Mutating an antibody Fv against a HicB-like antitoxin

The target was the HicB-like antitoxin of toxin-antitoxin system domain-containing protein from Microcystis.

Target sequence, possibly a single domain: MEQQILEYFLSFKYPISIYPEEEGGYTALIPDLDGCITQGETLEEVMINIEEARELWIETVYFSGKKEITMPSKR

Starting Fv, with VH and VL each numbered sequentially: VH: QVQLVQSGAEVKKPGASVKVSCKAFGYTFTDYLMHWVRQAPGQGLEWVGWINPGRDITNYAQKFQGRVTMTRDTSISTAYMELSRLRSDDTAVYYCAREEEYKRAMGIWGQGTMVTVSS VL: DIQMTQSPSSVSASVGDRVTIACRASESVKRRLNWYQQRPGKAPQLLIYAASNLASGVPSRFSGSGSGTDFTLTINSLQPEDFATYYCQQTRSTPFTFGGGTKLEIK

Folding the sequences together gives this model.
């Protein structure tokens, strides 16, 4: 049961903001998930990294239980 | 000012139990997972388990299942780890460590408690 | 259990050198890989979380890279205070196992 509830939250799809950096590389963040941010050298890398960051954010918030897991913004 | 302060060194005989305490300061104790990690003399780090102090939910490494009990007293912001049926290879420094928000990583550590098990 | 293998077990280097420490997981841990520094007689301190993110207060000469099974910790411009043992830790699945450690000795 706990795994099924966690899997439900892990299934959420969020908008992602990606910013090219002046010195090279990229920063990505998920605005709906406060503190969910990562970097990468290429677009492919940063997309992998932000998906991992999303999973980590959701898992840690799920197990701590001290805040709601924010629903994805529609649009 | 975030700090974890552990109880003092313990000397035990094989077959006994030990209960190590870890008092939290400077943060809301119930908001963060608390991990326990041990280190035998001259050896590496070994994860024992974690407790969610707010929900009283635990997760133990299988190796310790049945011998370890992690508890807490939220009124004094203190976590406990009790290890029973002690053996000489349980001789180690035992650390408590707070999991950092969003990181699944231990950013705040207690000073360690030496537990010596000898005949 | 996921086994974490660090290499080398020890390394000697001079102040100013670049040092690289490797960590290999027995199966993919994605980016769920942390690095800790432990100075003699002290508790471990978090350096890197999620493979490549510096923990608060950690000097920028430290960096982490890798994903899946192969990870590295790099120290650019080694300083005397970097004399310590370094541990990787996976947090993909319990038990959250550590590597065996790499002792960094300064010549």
């Amino acid at each position: 049961m706990e795994q099924q509830i966690l899997e439900y939250f892990l299934s959420f799809k969020y908008p992602i903001s990606i910013y090219p950096e002046e010195e090279g590389g990229y920063t990505a963040l998920i605005p709906d998930l406060d503190g969910c941010i990562t970097q990468g050298e290429t677009l492919e890398e940063v997309m992998i990294n932000i998906e991992e960051a999303r999973e980590l954010w959701i898992e840690t918030v799920y197990f701590s239980g001290k805040k709601e897991i924010t629903m994805p913004s529609k649009r | 000012q975030v700090q974890l302060v552990q109880s003092g060194a313990e000397v035990k005989k094989p077959g006994a139990s030990v209960k190590v305490s870890c008092k939290a300061f400077g943060y809301t104790f119930t908001d963060y997972l608390m991990h326990w990690v041990r280190q035998a003399p001259g050896q590496g780090l070994e994860w024992v388990g974690w407790i969610n102090p707010g929900r009283d939910i635990t997760n133990y490494a299988q190796k310790f299942q049945g011998r370890v009990t992690m508890t807490r007293d939220t009124s004094i912001s203190t976590a406990y780890m009790e290890l029973s049926r002690l053996r000489s290879d349980d001789t180690a420094v035992y650390y408590c460590a707070r999991e950092e928000e969003y990181k699944r990583a231990m950013g705040i550590w207690g000073q360690g408690t030496m537990v010596t098990v000898s005949s | 259990d996921i086994q974490m293998t660090q290499s080398p077990s020890s390394v000697s280097a001079s102040v100013g050198d670049r040092v690289t420490i490797a960590c290999r997981a027995s199966e993919s841990v994605k980016r769920r890989l942390n690095w800790y520094q432990q100075r003699p007689g002290k508790a471990p301190q978090l350096l890197i979380y999620a493979a490549s993110n510096l923990a608060s207060g950690v000097p920028s000469r430290f960096s982490g890279s890798g994903s899946g099974t192969d990870f590295t910790l790099t120290i650019n411009s080694l300083q005397p205070e970097d004399f310590a043992t370094y541990y990787c830790q996976q947090t993909r699945s319990t038990p959250f196992t550590f590597g065996g450690g790499t002792k960094l000795e300064i010549k």

All structures and binding outcomes described here were computed predictions, not measurements.

The first design changed VH arginine 55 to leucine, and it ranked lower than the starting Fv. This CDR-H2 arginine had only grazed the target's Tyr62 and Gly65. With a shorter, uncharged leucine there, the complex could not be modelled reliably, and such faint original contacts did little to explain why.

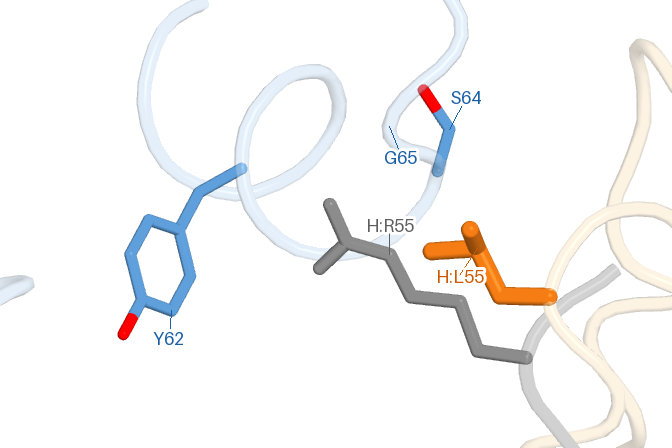
VH arginine 55 to leucine beside target Tyr62, Ser64 and Gly65, with the old side chain gray, the new one orange and target residues blue. The close-ups each come from a single predicted structure, whose polar contacts are dashed; some don't hold up in repeat predictions, and the text doesn't count them.

Mutating VH tyrosine 102 to leucine was predicted to impair binding. From CDR-H3, the tyrosine had rested against target Gly35, Trp57 and Val61 and hydrogen-bonded to Lys67. The mutant had no dependable pose. Leucine is hydrophobic but offers neither a flat ring nor a hydroxyl, and either might have been missed.

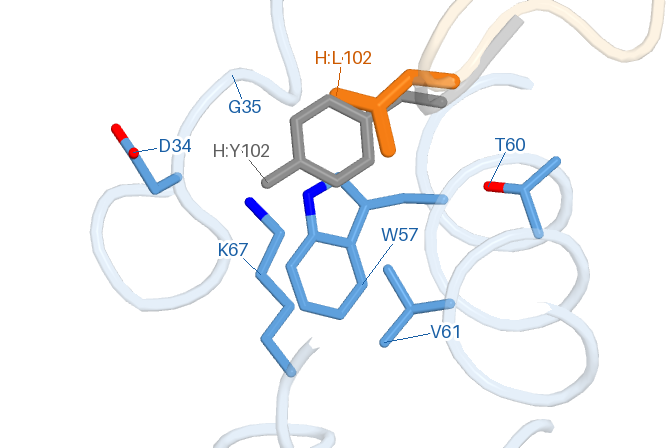
VH tyrosine 102 to leucine, with target Gly35, Trp57, Val61 and Lys67.

VH aspartate 31 to glutamate left the ranking essentially unchanged and was not kept. Both acids lay against target Lys66, so this CDR-H1 position seemed to accept an extra methylene without profiting from it.

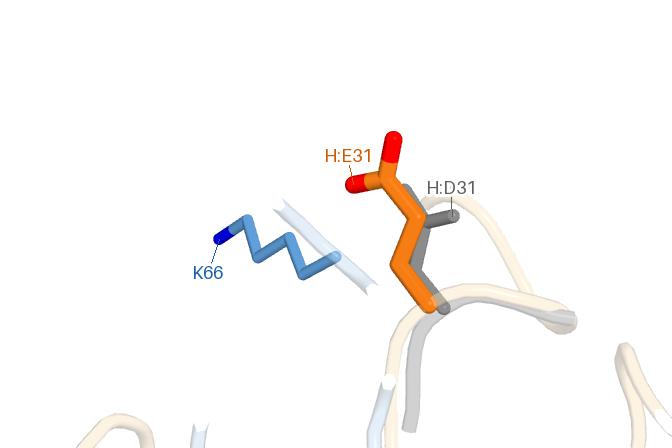
VH aspartate 31 to glutamate beside target Lys66.

With VL arginine 32 to serine, the Fv was expected to be a much weaker binder. The CDR-L1 arginine had done two jobs on a target helix, packing against Leu56 and forming a salt bridge with Glu59. No convincing complex emerged with serine, which was probably too short for the packing and lacked the charge for the bridge.

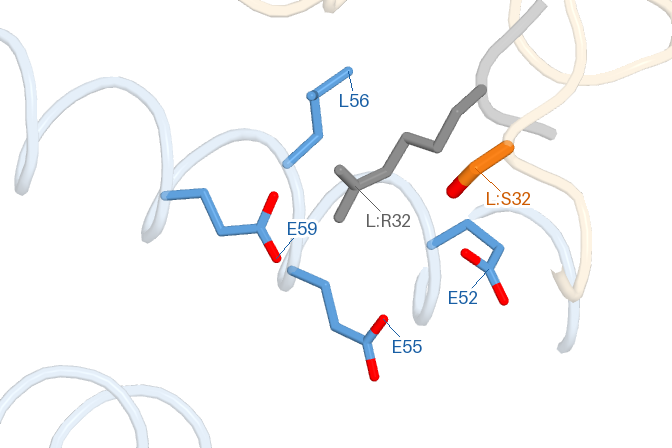
VL arginine 32 to serine, facing target Glu52, Glu55, Leu56 and Glu59.

The next design combined VL glutamine for arginine 31 with VL arginine 32 to lysine, and it ranked far lower. VL Arg31 had hydrogen-bonded to target Asn49 and leaned on Asn49 and Glu52, while its neighbour held Leu56 and Glu59. The mutant's placement was uncertain. Keeping a positive charge at VL position 32 was not enough in this pairing, though the loss could not be assigned to either mutation.

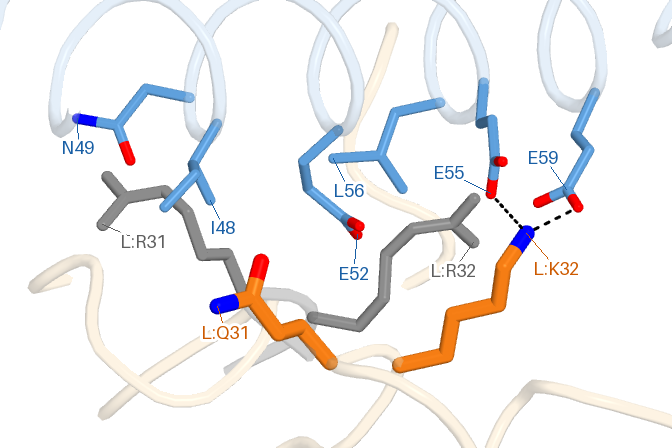
VL arginine 31 to glutamine and arginine 32 to lysine, with target Asn49, Glu52, Leu56 and Glu59.

Changing VH glutamate 99 to threonine was expected to reduce affinity sharply. The glutamate had made only glancing contact with target Thr60, yet the mutant could not be placed with confidence. It may have supported the shape of CDR-H3, but its target contacts did not account for so large an effect.

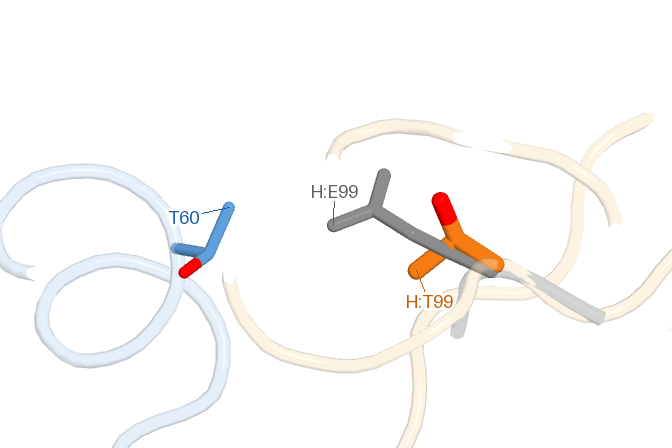
VH glutamate 99 to threonine, overlaid on the earlier pose near target Thr60.

VH leucine 33 to aspartate ranked lower. This CDR-H1 leucine had sat at the edge of target Phe63, and the aspartate version gave no trustworthy pose. A carboxylate is costly to shield from water, so it plausibly made a poor neighbour for that ring.

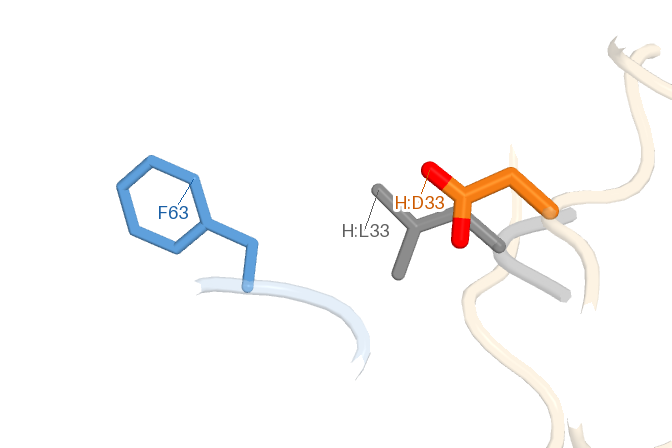
VH leucine 33 to aspartate beside target Phe63.

Still on the starting Fv, VH asparagine 52 to serine was paired with VH arginine 55 to leucine. The pair was predicted to improve binding greatly, and this design became the incumbent. Serine preserved the asparagine's hydrogen bond to the backbone of target Phe63. Leucine settled against target Phe63, Ser64 and Gly65, at a helix end the arginine had merely skimmed, while VH Arg104 lost its packing on target Thr60. Because the same leucine had ranked lower alone, its value evidently depended on its neighbour. Perhaps the smaller serine gave it room, although serine was never tested by itself.

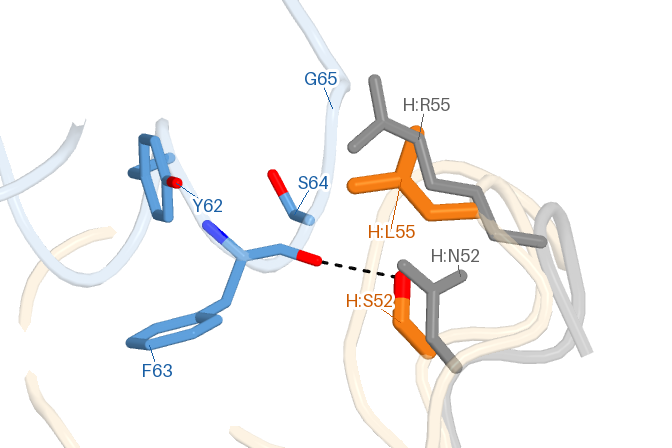
VH asparagine 52 to serine and arginine 55 to leucine, with target Tyr62, Phe63, Ser64 and Gly65.

A design carrying VH serine 52 to methionine and VH arginine 104 to tyrosine ranked far below the new incumbent. The serine had bonded to the backbone of target Phe63, and the arginine had lain against target Leu56. Methionine lacks the hydroxyl and adds bulk, while tyrosine replaces a flexible cation with a rigid ring near an acidic helix. Either could have been responsible, and there was no reliable structure to consult.

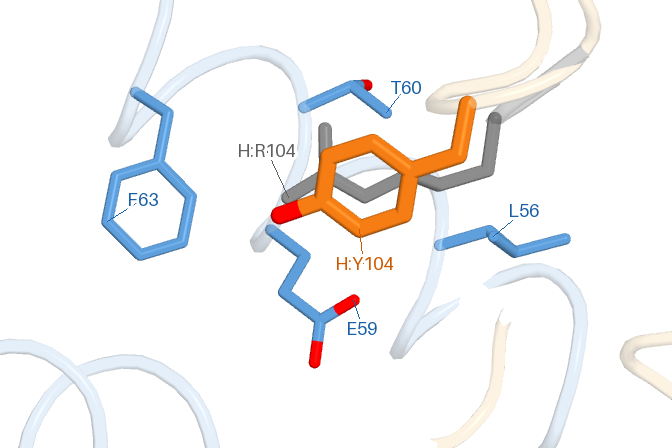
VH arginine 104 to tyrosine, overlaid on the earlier pose with target Leu56, Glu59, Thr60 and Phe63.

Together, VH glutamate 99 to alanine and VL arginine 32 to glycine were predicted to impair binding severely. The glutamate had only brushed target Thr60, but glycine left nothing to replace the arginine's contacts with target Leu56 and Glu59. The binding mode was poorly defined. This agreed with the earlier single mutations at both positions, without separating their shares.

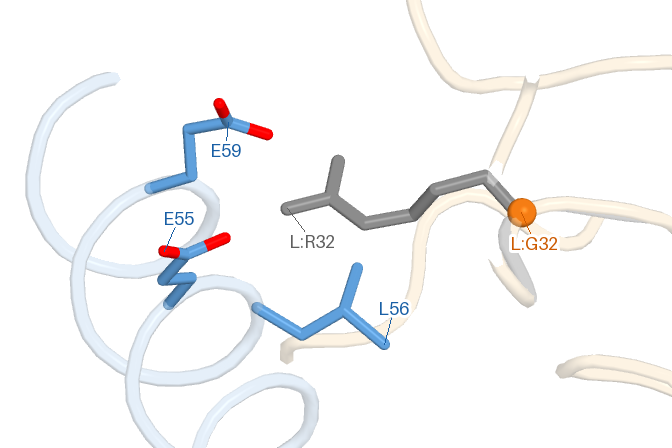
VL arginine 32 to glycine, overlaid on the earlier pose with target Glu55, Leu56 and Glu59.

VH lysine 103 to threonine was expected to enhance affinity, and it was carried forward. Both side chains were marginal to target Leu56 and Thr60, so direct contacts did not explain the gain. A compact, beta-branched residue might have steadied CDR-H3 between VH Tyr102 and Arg104.

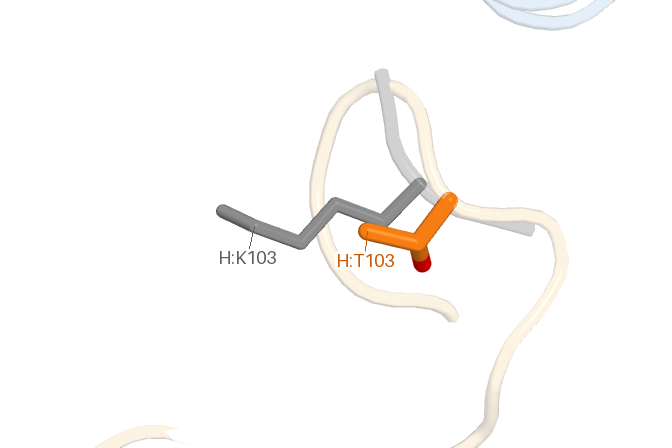
VH lysine 103 to threonine, with no target residue near enough to draw.

Next came VL lysine 30 to arginine with VL threonine 91 to asparagine. This design ranked higher and took over as the incumbent. The lysine had formed a salt bridge with target Glu55, whereas arginine's broad guanidinium reached both Glu52 and Glu55. Neither residue at VL position 91 touched the target consistently. CDR-H3 contacts also shifted: VH Tyr102 gained packing on target Thr60 and Lys66 but gave up Val61 and a hydrogen bond to the Asp34 backbone, and VH Arg104 gained packing on target Glu59. The added salt bridge was an attractive explanation, but neither mutation was tested alone.

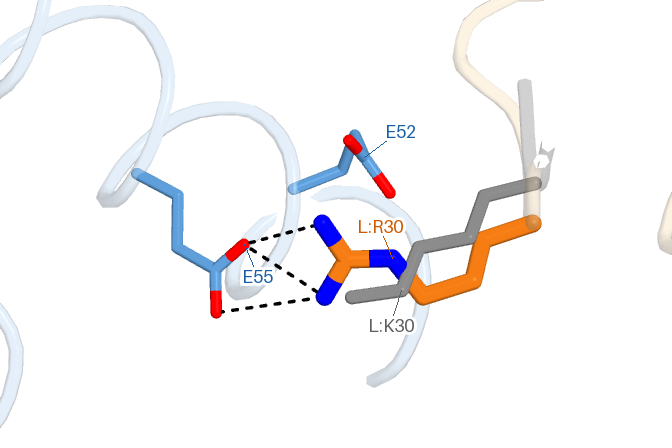
VL lysine 30 to arginine, with target Glu52 and Glu55.

Mutating VH serine 52 to glycine was expected to give a far weaker binder. The hydrogen bond to the target's Phe63 backbone vanished, and VH Leu55 came away from Phe63, Ser64 and Gly65. New contacts from VH Pro53, Glu101 and the Tyr102 backbone, to target Ser64, Lys66 and Thr60 respectively, did not compensate. The serine therefore appeared to hold CDR-H2 where the leucine could pack.

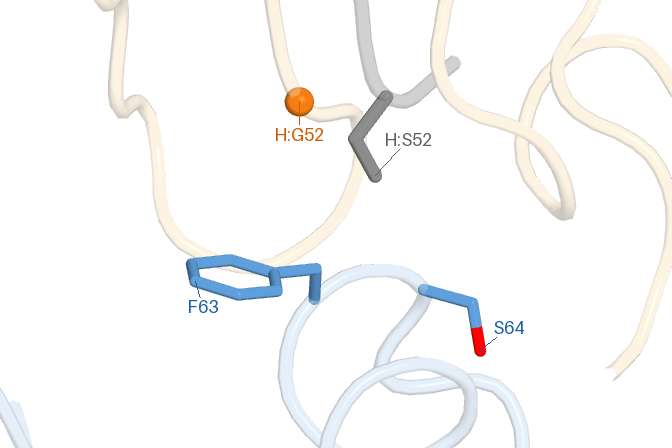
VH serine 52 to glycine beside target Phe63 and Ser64.

VH threonine 103 to glutamine, made with VL asparagine 53 to serine, was expected to reduce affinity. Glutamine stayed as peripheral to target Leu56 and Thr60 as threonine had been, and serine lost the asparagine's faint contact with target Thr38 and Gln39. VH Arg104 stopped packing on target Glu59, and VL Arg30 replaced VL Arg31 in packing on target Glu52. These scattered shifts singled out neither mutation.

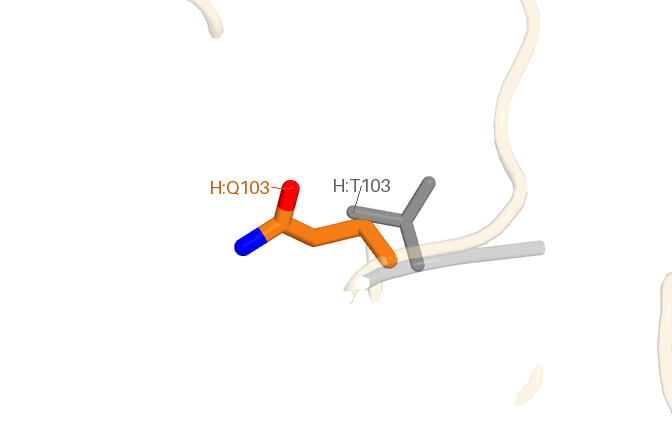
VH threonine 103 to glutamine, with no target residue within drawing range.

The design with VH tyrosine 102 to glutamate and VL arginine 30 to tryptophan ranked far lower. In the incumbent, the tyrosine had packed against target Trp57, Thr60 and Lys66 and hydrogen-bonded to Lys67, while the arginine paired with Glu52 and Glu55. No credible pose was found for the mutant. Putting a charge at a packing site and removing one from an acidic site could both have contributed.

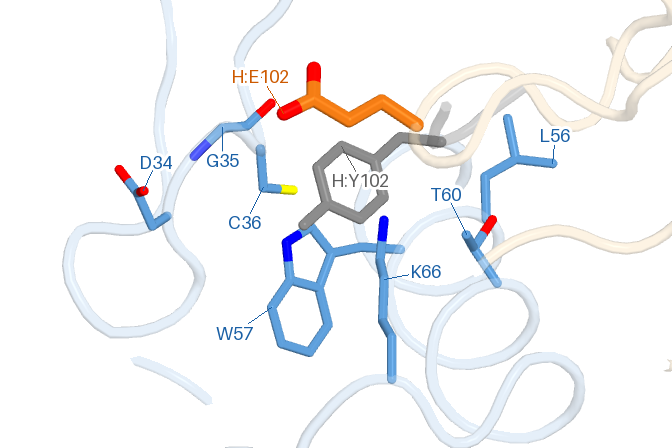
VH tyrosine 102 to glutamate, overlaid on the earlier pose with target Gly35, Trp57, Thr60 and Lys66.

Predicted binding stayed about the same with VH threonine 30 to histidine, and the incumbent stood. Each residue only skirted target Ser64, as might suit a tolerant position on the rim.

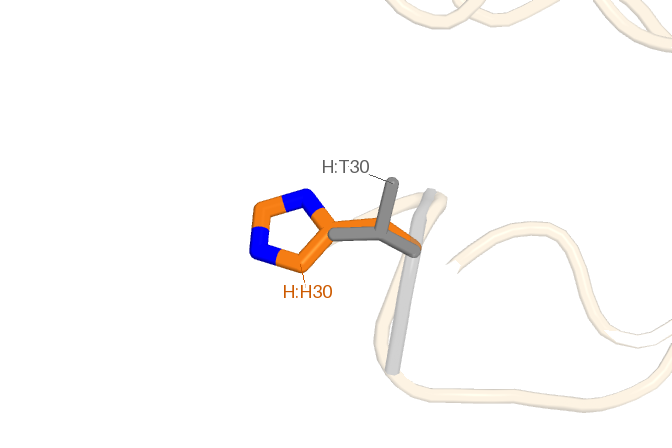
VH threonine 30 to histidine, with no target residue close enough to show.

VH isoleucine 57 to valine ranked about level with the incumbent and was not adopted. The shorter side chain lost a slight contact with target Phe63, and VL Arg31 lost its hydrogen bond to target Asn49, suggesting that neither interaction was decisive.

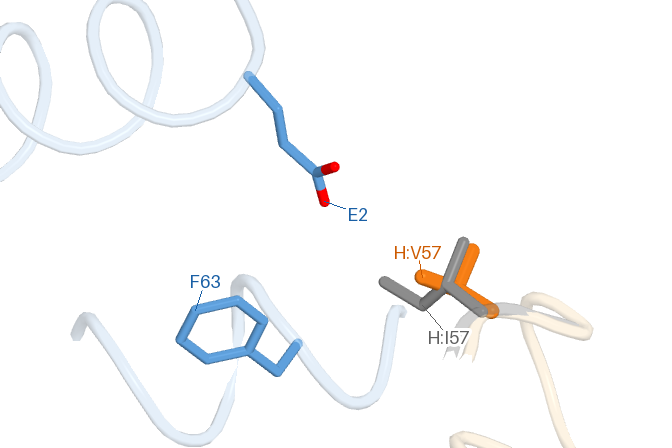
VH isoleucine 57 to valine, with target Glu2 and Phe63.

The best design thus carried VH Ser52, Leu55 and Thr103 with VL Arg30 and Asn91. It ranked far higher than the starting Fv, and its interface was predicted with confidence.

Final Fv: VH: QVQLVQSGAEVKKPGASVKVSCKAFGYTFTDYLMHWVRQAPGQGLEWVGWISPGLDITNYAQKFQGRVTMTRDTSISTAYMELSRLRSDDTAVYYCAREEEYTRAMGIWGQGTMVTVSS VL: DIQMTQSPSSVSASVGDRVTIACRASESVRRRLNWYQQRPGKAPQLLIYAASNLASGVPSRFSGSGSGTDFTLTINSLQPEDFATYYCQQNRSTPFTFGGGTKLEIK

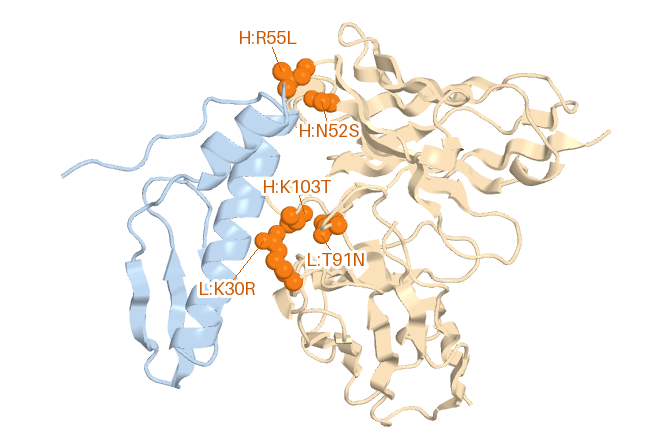
The final complex, with the target pale blue, the Fv pale orange and side chains that differ from the start as orange spheres.

Overall, the predictions favored long, positively charged side chains along the target's acidic helix. Arginines at VL positions 30, 31 and 32 and VH position 104 together covered target Asn49, Glu52, Glu55, Leu56 and Glu59. Around target Phe63, they favored hydrophobic packing from VH Leu33, Trp50 and Leu55, the last helping only in company with a small hydrogen-bonding serine at VH position 52. Tyrosine was preferred at VH position 102, against target Trp57 and Lys67, while the acidic VH Asp31 and Glu101 met target Lys66. Glutamate at VH position 99 and threonine at 103 were also favored despite scant contact.

The predictions argued against shortening VL Arg32, replacing VH Glu99 or Tyr102, placing an acid at VH position 33, or removing the side chain at VH position 52. The mutations tried at VH positions 30, 31 and 57 made little predicted difference.